Designing a minibinder against DevR

How can a small helical protein grip a surface where oily side chains lie among charged ones? It has to shield the nonpolar groups from water without leaving polar groups buried and unpaired. The surface here belongs to the transcriptional regulatory protein DevR (DosR), and the binder has 70 residues. All structures and binding effects described here are computed predictions, not measurements.

Target sequence: MSDAPAASAEAPIRVFLLDDHEVVRRGLYDLLDAEPDIEVVGEASTAEQALARGPALRPDVAVLDVRLPDGDGITVCRELRSRMPDLACLMLTSFDDEDALLDAIMAGAAGYVLKQIKGSDLVSAVRTVATGQSMLDPATTSRLMHSLRDPETTKDPEDDRLATLSERERSVLELIGAGLTNAQIAKRLYLSEKTVKNHISRLLGKLGVERRVQAAVIAAQVHEHEHQPEHGKGRS

Starting binder: MSRLQRAKIEIYERMEKSKNKKKYDERMDLLDQSIEVVDDGDMYGEELKKFALNLFAKELKELYEILENE

Backbone model:
């Protein structure tokens, strides 16, 4: 009688997906579901939904977006692992989340993968962490933490947060700063009001603020910097 | 302006004239999300971009079919 890995030969790896961006979440589903040894058993678009749904589904792997409209995926990782210590959490995010790497390690994540990664590398990461292996081994983690914590690479936090905004989110932020209502923004950008509300929620989370008026202040500051007079323009 | 953005604007303008505009909000949101994935260059891998492009085309076709029946 041979011992075969349960995840590869007899039962599929059970994956839970958490991402607030529906198209990204559907795309991740499609990539993972195409593999015969992987089954997506549930999905969520908010931290609250993930904490409510995840435990009952008893997944082997949770693929968690770091940034969420009502919190962060690292908190979800911590909470889910406190209830399910054998759950492997694979954090998914953009490359600008240096502080998120440290927090993910402290929350017990098994891996940390950028959204720019190829689909085959995502599938490989899911398979790796499902076996109980960590993609965050102590030596690699220590080097990454040291590299990311270099004081000379730390930038103004506001500039770093602004860099995480999509072009659409920047457009919405600018119009918030100009005082437009959601309906006016929707008409200006050819979006539904639902889409505008979703972009606002996402940009507030990315900017680290809780209220629209705080975003408007940030937008006004950005606008002033972009419109400051240039030296030398006054010559003939 | 991308071909996807031009196509979205065209359908948006037709939806704006519809008395049922709010009925289509979720489908329009999917179009915008799809463009975001395809057009935001360095944020997403090629497989996600291909998925988003196919989803955009599917949703756009369905919206035109719905409008033809109004």
């Amino acid at each position: 009688m041979s011992d075969a890995p349960a995840a590869s030969a007899e039962a599929p790896i059970r994956v839970f997906l958490l991402d607030d961006h529906e198209v990204v979440r559907r795309g991740l589903y499609d990539l993972l579901d195409a593999e015969p040894d992987i089954e997506v058993v549930g999905e969520a678009s908010t931290a609250e939904q993930a904490l409510a749904r995840g435990p009952a589904l008893r997944p082997d792997v949770a693929v968690l977006d770091v940034r969420l409209p009502d919190g962060d995926g690292i908190t979800v990782c911590r909470e889910l692992r406190s209830r399910m210590p054998d759950l492997a959490c694979l954090m998914l995010t953009s490359f600008d989340d240096e502080d998120a790497l440290l927090d993910a390690i402290m929350a017990g994540a098994a891996g940390y993968v950028l959204k720019q990664i190829k689909g085959s590398d995502l599938v490989s990461a899911v398979r790796t962490v499902a076996t109980g292996q960590s993609m965050l081994d102590p030596a690699t983690t220590s080097r990454l933490m040291h590299s990311l914590r270099d004081p000379e690479t730390t930038k103004d936090p506001e500039d770093d947060r602004l860099a995480t905004l999509s072009e659409r989110e920047r457009s919405v932020l600018e119009l918030i700063g100009a005082g437009l209502t959601n309906a006016q923004i929707a008409k200006r950008l050819y979006l539904s009001e639902k889409t505008v509300k979703n972009h606002i929620s996402r940009l507030l989370g990315k900017l680290g603020v809780e209220r629209r008026v705080q975003a408007a202040v940030i937008a006004a500051q950005v606008h002033e910097h972009e419109h400051q007079p240039e030296h030398g323009k006054g010559r003939s | 302006m991308s071909r996807l953005q031009r196509a979205k604007i065209e359908i948006y303008e037709r939806m704006e004239k519809s008395k049922n505009k709010k009925k289509y909000d979720e489908r329009m949101d999917l179009l915008d999300q799809s463009i975001e994935v395809v057009d935001d260059g360095d944020m997403y891998g090629e497989e996600l971009k291909k998925f988003a492009l196919n989803l955009f085309a599917k949703e756009l076709k369905e919206l035109y079919e719905i409008l033809e029946n109004e």

Each mutant is made from, and compared with, the best design so far, called the incumbent. All mutations are in the binder. The first incumbent is the starting binder, which cannot be placed reliably on DevR.

Mutant 1. Q: Does the E26D/L48K mutant gain or lose predicted affinity compared with the incumbent? A: It loses predicted affinity. The binder's Glu26 in helix 2 becomes a shorter acid, and its Leu48 in helix 3 gives way to a positive charge. Neither design has a dependable bound position, so contacts cannot explain the loss. The starting binder stays.

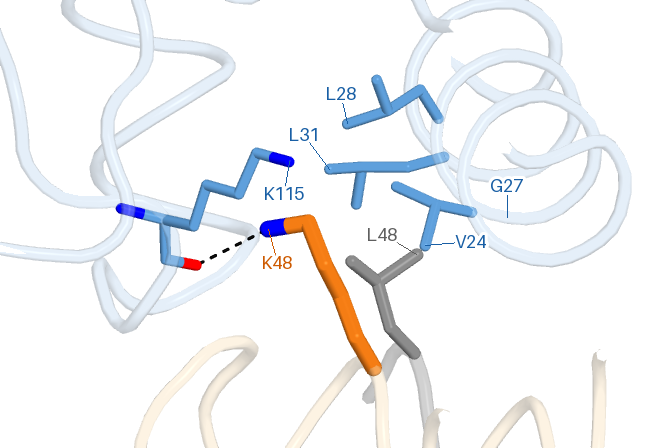
L48K near target Val24, Gly27, Leu28, Leu31 and Lys115, with the old side chain gray, the new one orange and target residues blue. In every panel, a dashed line is a polar contact in that particular model; the description keeps to bonds found in a majority of the models.

Mutant 2. Q: Does the D25Q/V37Q version have improved predicted binding? A: No, predicted binding has declined. Binder helix 2 gives up a charge at Asp25 and a branched nonpolar group at Val37, both for neutral amides. Placement remains uncertain, leaving the cause open, and both mutations are dropped.

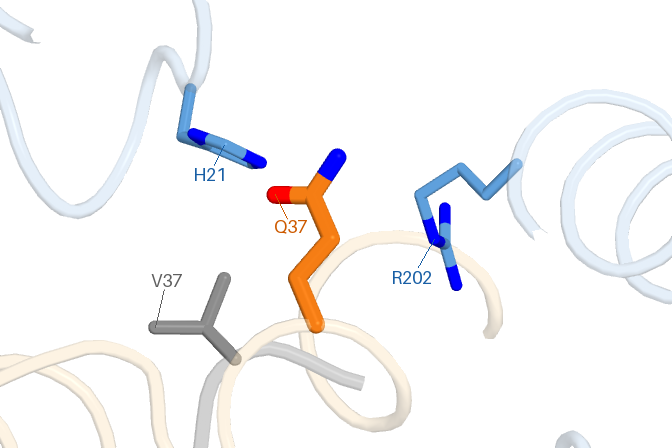
V37Q near target His21 and Arg202, with the old binder laid onto the new pose.

Mutant 3. Q: Is K8M/L48Q predicted to strengthen or weaken binding? A: It is predicted to weaken it. The binder loses the charge of Lys8 in helix 1, and Leu48 again turns polar. The repeated setback hints that position 48 prefers a nonpolar residue, but each substitution has a companion and no trustworthy contacts. The incumbent stands.

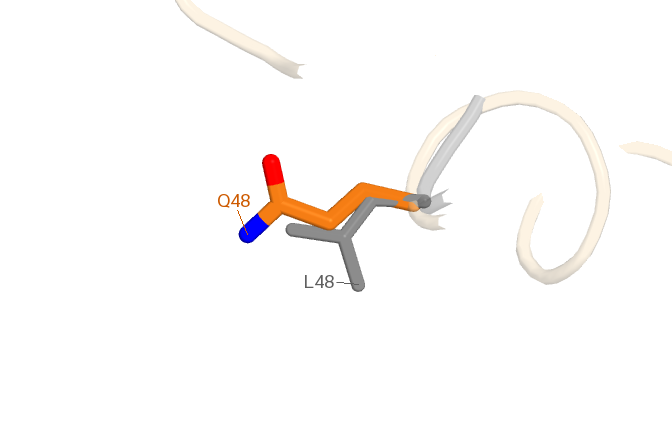
L48Q, with the old binder superimposed on the new pose and no target residue close enough to draw.

Mutant 4. Q: Is Y12I/D40L a predicted improvement over the incumbent? A: No, it is about on par. Aliphatic side chains replace the binder's aromatic Tyr12 in helix 1 and acidic Asp40 in a loop. These oily replacements do not settle the binder on DevR, and neither is kept.

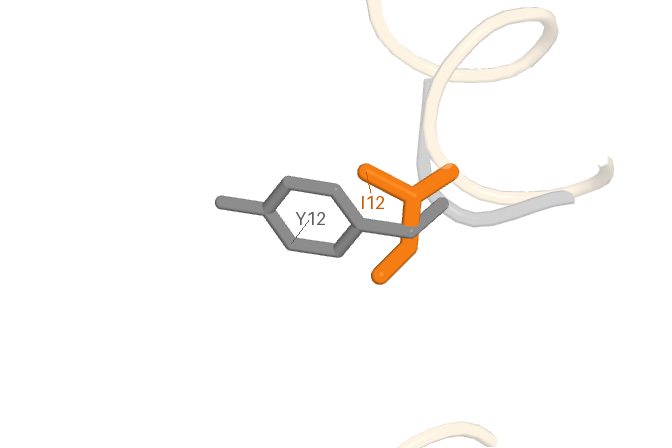
Y12I, with the old binder overlaid on the new pose and no target residue in drawing range.

Mutant 5. Q: What does S34K/E36D do to the binder's computed affinity? A: It lowers it. In binder helix 2, small Ser34 becomes a long, positive lysine, while Glu36 keeps its charge but loses reach. With the binding arrangement still unclear, no particular contact can be blamed. The pair is discarded.

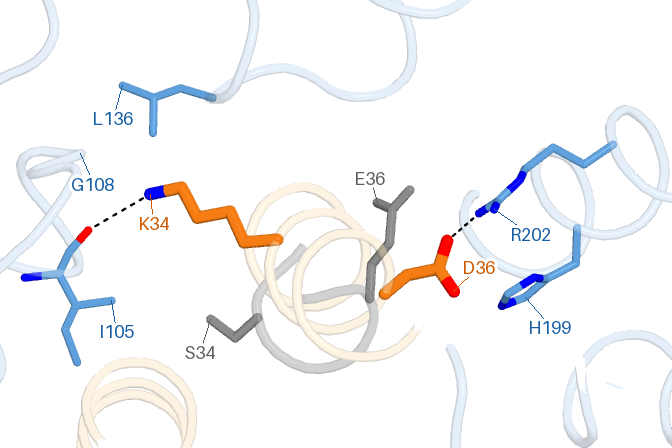
E36D and S34K with target Ile105, Gly108, Leu136, His199 and Arg202, the old binder laid onto the new pose.

Mutant 6. Q: Can E13D/F51Y be expected to out-bind the incumbent? A: No, it roughly ties in the prediction. Both mutations are conservative: binder Glu13 in helix 1 shortens, and Phe51 in helix 3 gains a hydroxyl on its ring. The complex remains poorly defined, and the starting binder stays.

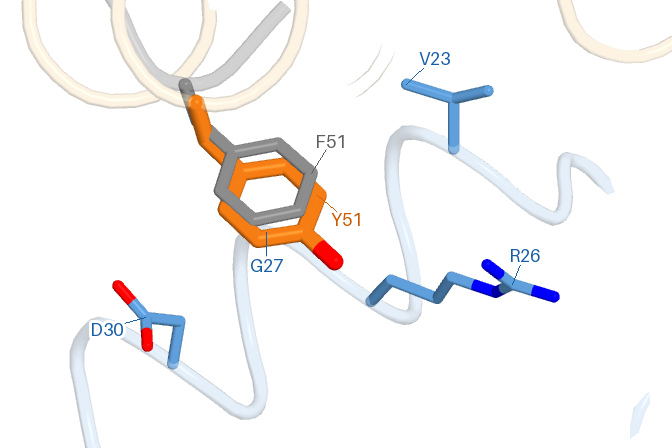
F51Y beside target Val23, Arg26, Gly27 and Asp30.

Mutant 7. Q: Does Y44L/F51W gain or lose modelled affinity? A: It loses modelled affinity. The binder gives up the ring of loop residue Tyr44 and takes on a larger ring at position 51. Either could upset packing, but the geometry is too uncertain to tell. Neither goes forward.

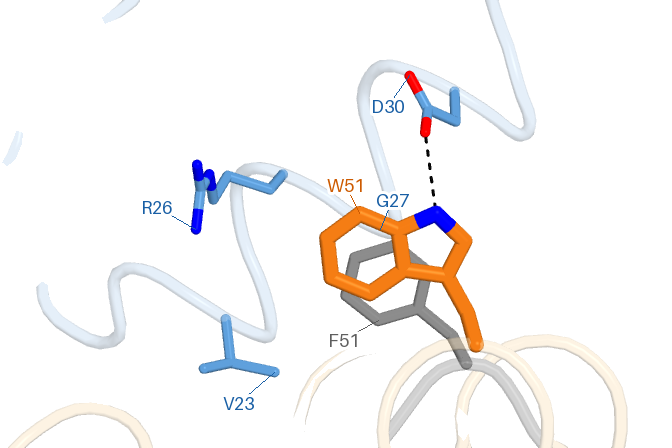
F51W beside target Val23, Arg26, Gly27 and Asp30.

Mutant 8. Q: Has predicted binding improved in the E16K/E47D version? A: Yes, it has improved, and the binder now has a credible position on DevR. Its Asp47 in helix 3 rests against target Leu31 and Gly119 and hydrogen-bonds to the Gly119 backbone. Its Lys16 in helix 1 makes no consistent target contact. The shorter acid may suit that backbone, but the charge reversal could also contribute, so neither earns sole credit. Both enter the new incumbent.

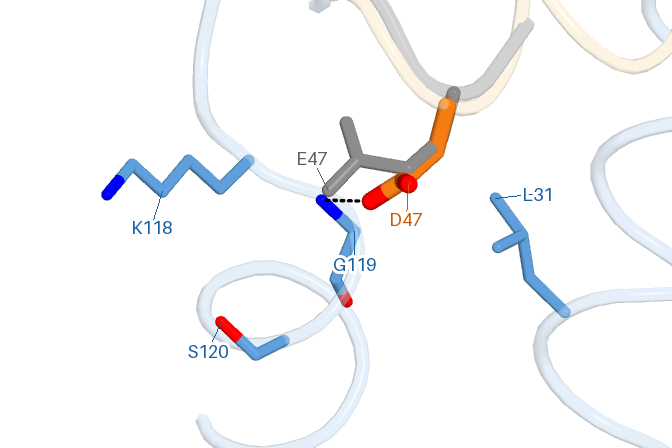
E47D near target Leu31, Lys118, Gly119 and Ser120.

Mutant 9. Q: Is E59M/E65S predicted to strengthen or weaken binding? A: Neither; predicted binding stays about the same. Two acids disappear from binder helix 3, at positions that have no lasting contact with DevR before or after. That may be why little changes. The incumbent is retained.

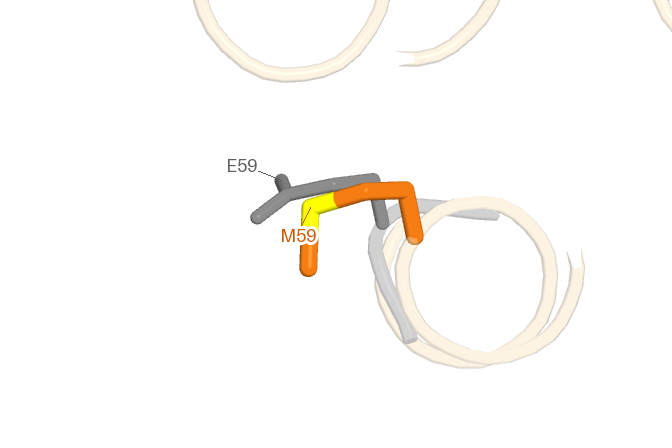
E59M, with no target residue near enough to draw.

Mutant 10. Q: Is Q33N/V37F an improvement in predicted binding? A: No, it is a large step backward. In the incumbent's helix 2, Gln33 hydrogen-bonds to target His21 and the backbone of Glu22 and Val23, while lying against His21 and Val23. Binder Val37 also meets target Val23. The mutant can no longer be placed reliably. Asparagine may be too short for those bonds, phenylalanine too bulky for that spot, or both. The pair is rejected.

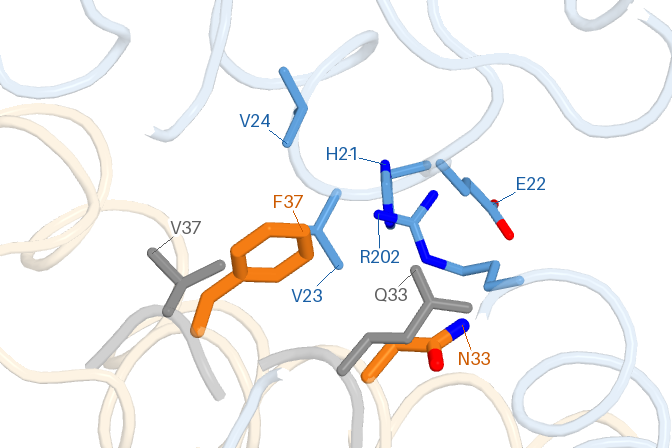
Q33N and V37F with target His21, Glu22, Val23, Val24 and Arg202.

Mutant 11. Q: What does L53K do to predicted affinity? A: It raises it greatly. Contacts do not explain this, since neither leucine nor lysine at this position in binder helix 3 steadily touches DevR. Replacing an oily side chain with a charged one might favor the fold or orientation that binds, though that is conjecture. Lys53 joins the incumbent.

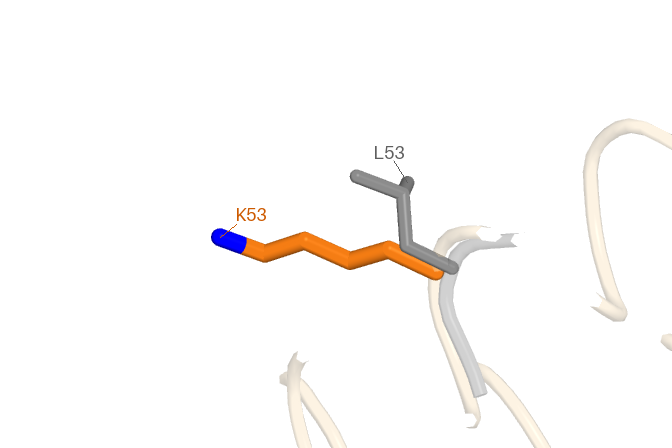
L53K, with no target residue within drawing distance.

Mutant 12. Q: Can D29Y out-bind the incumbent in the prediction? A: No, it about ties. Binder Asp29 in helix 2 touches and hydrogen-bonds to target Thr195; tyrosine loses the bond but lies against both Lys194 and Thr195. Elsewhere, binder Glu26 gains a salt bridge to target Lys194, and binder Glu13 and Asp32 gain hydrogen bonds to target Tyr190 and the Ser192 backbone, respectively. Binder Lys8 loses its bond to the target's Leu189 backbone. The exchanges appear to cancel, and Asp29 stays.

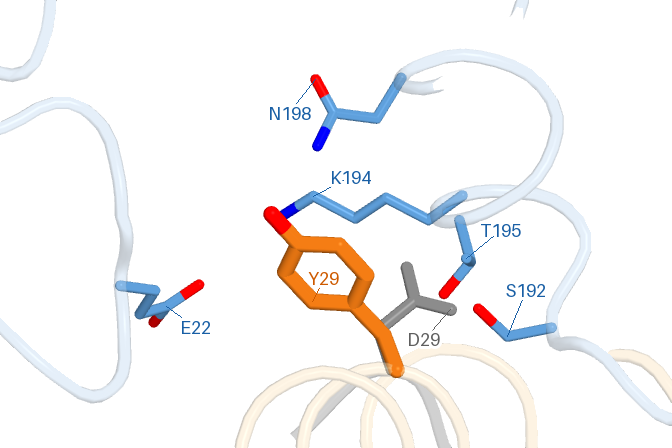
D29Y among target Glu22, Ser192, Lys194, Thr195 and Asn198.

Mutant 13. Q: Does F51H gain or lose computed affinity? A: It loses a great deal. Binder Phe51 spreads across target Val23, Arg26, Gly27 and Asp30. Histidine keeps the packing against Arg26 and Gly27 and adds hydrogen bonds to Asp30 and the Gly27 backbone, but loses Val23. The smaller, polar ring probably covers this helix less well, and its bonds must compete with water. This fits the earlier tie involving tyrosine, which retains the benzene ring. Phe51 stays.

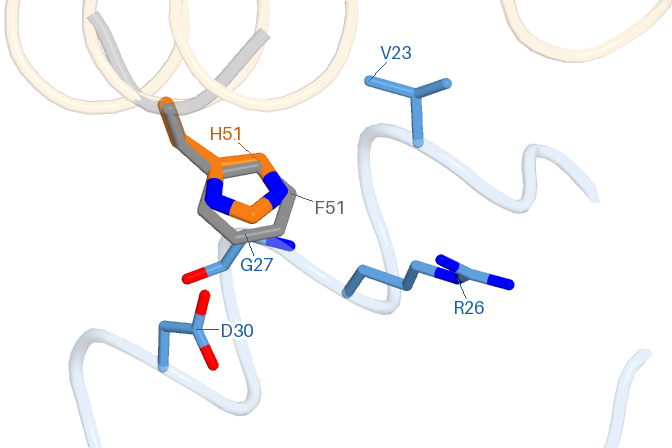
F51H beside target Val23, Arg26, Gly27 and Asp30.

Mutant 14. Q: Does the R3E/E65S version show improved modelled binding? A: Yes, modelled binding has improved. Neither binder position, in helices 1 and 3 respectively, engages DevR consistently before or after, so contacts offer no explanation. E65S gives a tie when paired with E59M in an earlier incumbent, but neither present mutation is tested alone. Both are carried forward.

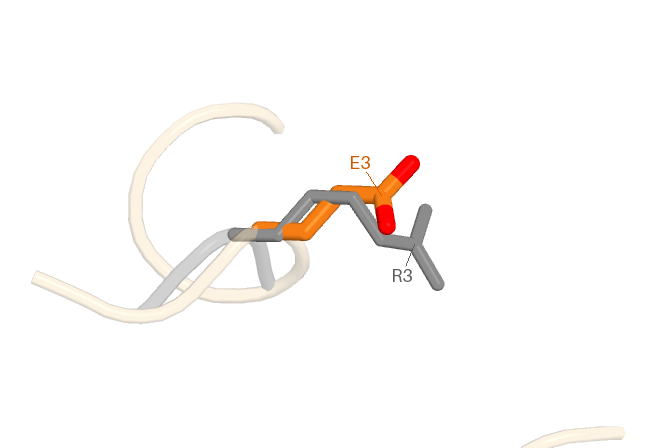
R3E, with no target residue close enough to show.

Mutant 15. Q: Is M28Q/S34A predicted to strengthen or weaken binding? A: Neither; predicted binding holds about level. In binder helix 2, Met28 grazes target Tyr190, and glutamine brushes Leu191 and Ser192 as well. Position 34 only skims target Val23 either way. Binder Asp29 and Asp32 gain hydrogen bonds to target Ser192, and binder Leu30 meets target Val23. Binder Lys8 escapes the like charge of target Arg168 but stops packing against Tyr190, and binder Asp32 loses its salt bridge to Arg168. These shifts seem to balance, and neither mutation is kept.

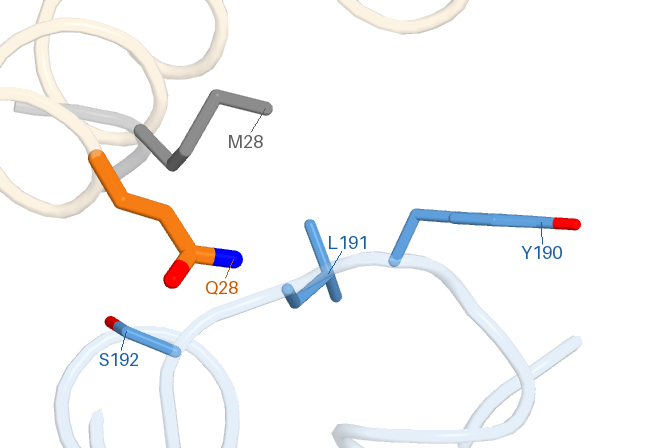
M28Q near target Tyr190, Leu191 and Ser192.

Mutant 16. Q: Is S34A alone a predicted improvement over the incumbent? A: No, it is on par. Serine and alanine both make only glancing contact with target Val23, suggesting that the binder's hydroxyl contributes little here. Ser34 stays.

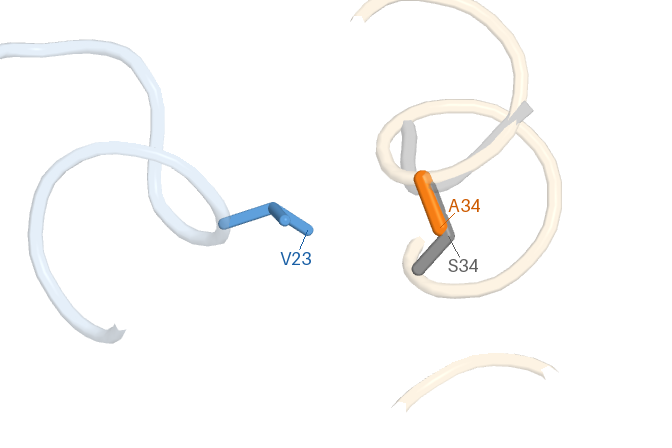
S34A next to target Val23.

The best design overall is mutant 14, which carries R3E, E16K, E47D, L53K and E65S. It is predicted to bind far better than the starting binder, with a confidently modelled interface.

Final binder: MSELQRAKIEIYERMKKSKNKKKYDERMDLLDQSIEVVDDGDMYGEDLKKFAKNLFAKELKELYSILENE

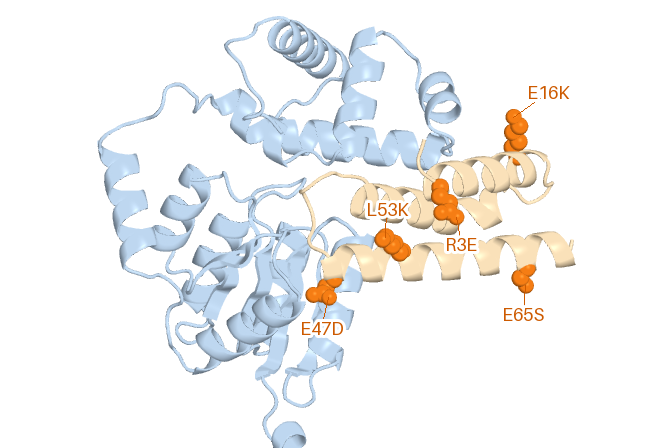
The final complex, with DevR pale blue, the binder pale orange and side chains that differ from the start as orange spheres.

What does DevR want from a binder? The predictions favor nonpolar cover for the target helix running from Val23 to Leu31, supplied by binder Leu30, Val37, Tyr44, Leu48, Phe51 and Leu55. The clearest evidence is for a phenyl ring at position 51.

They also favor polar groups with suitable reach around that patch. Binder Gln33 bonds to target His21 and the Glu22 backbone, binder Glu36 to His21 and Ser166, and binder Asp47 to the Gly119 backbone. The binder's loop backbone bonds to target Lys115 and Gln116. At a second patch, binder Lys8, Ile9 and Tyr12 gather around target Tyr190, while binder Asp32 pairs with target Arg168. Most of these roles are read from the modelled complex and are not tested singly.

Away from the contacts, the predictions strongly favor lysine over leucine at binder position 53. They argue against histidine at 51, against shortening Gln33 while enlarging Val37 and, more tentatively, against polar residues at 48. Extra hydrogen bonds alone do not ensure better predicted binding, especially when they come at the cost of nonpolar cover.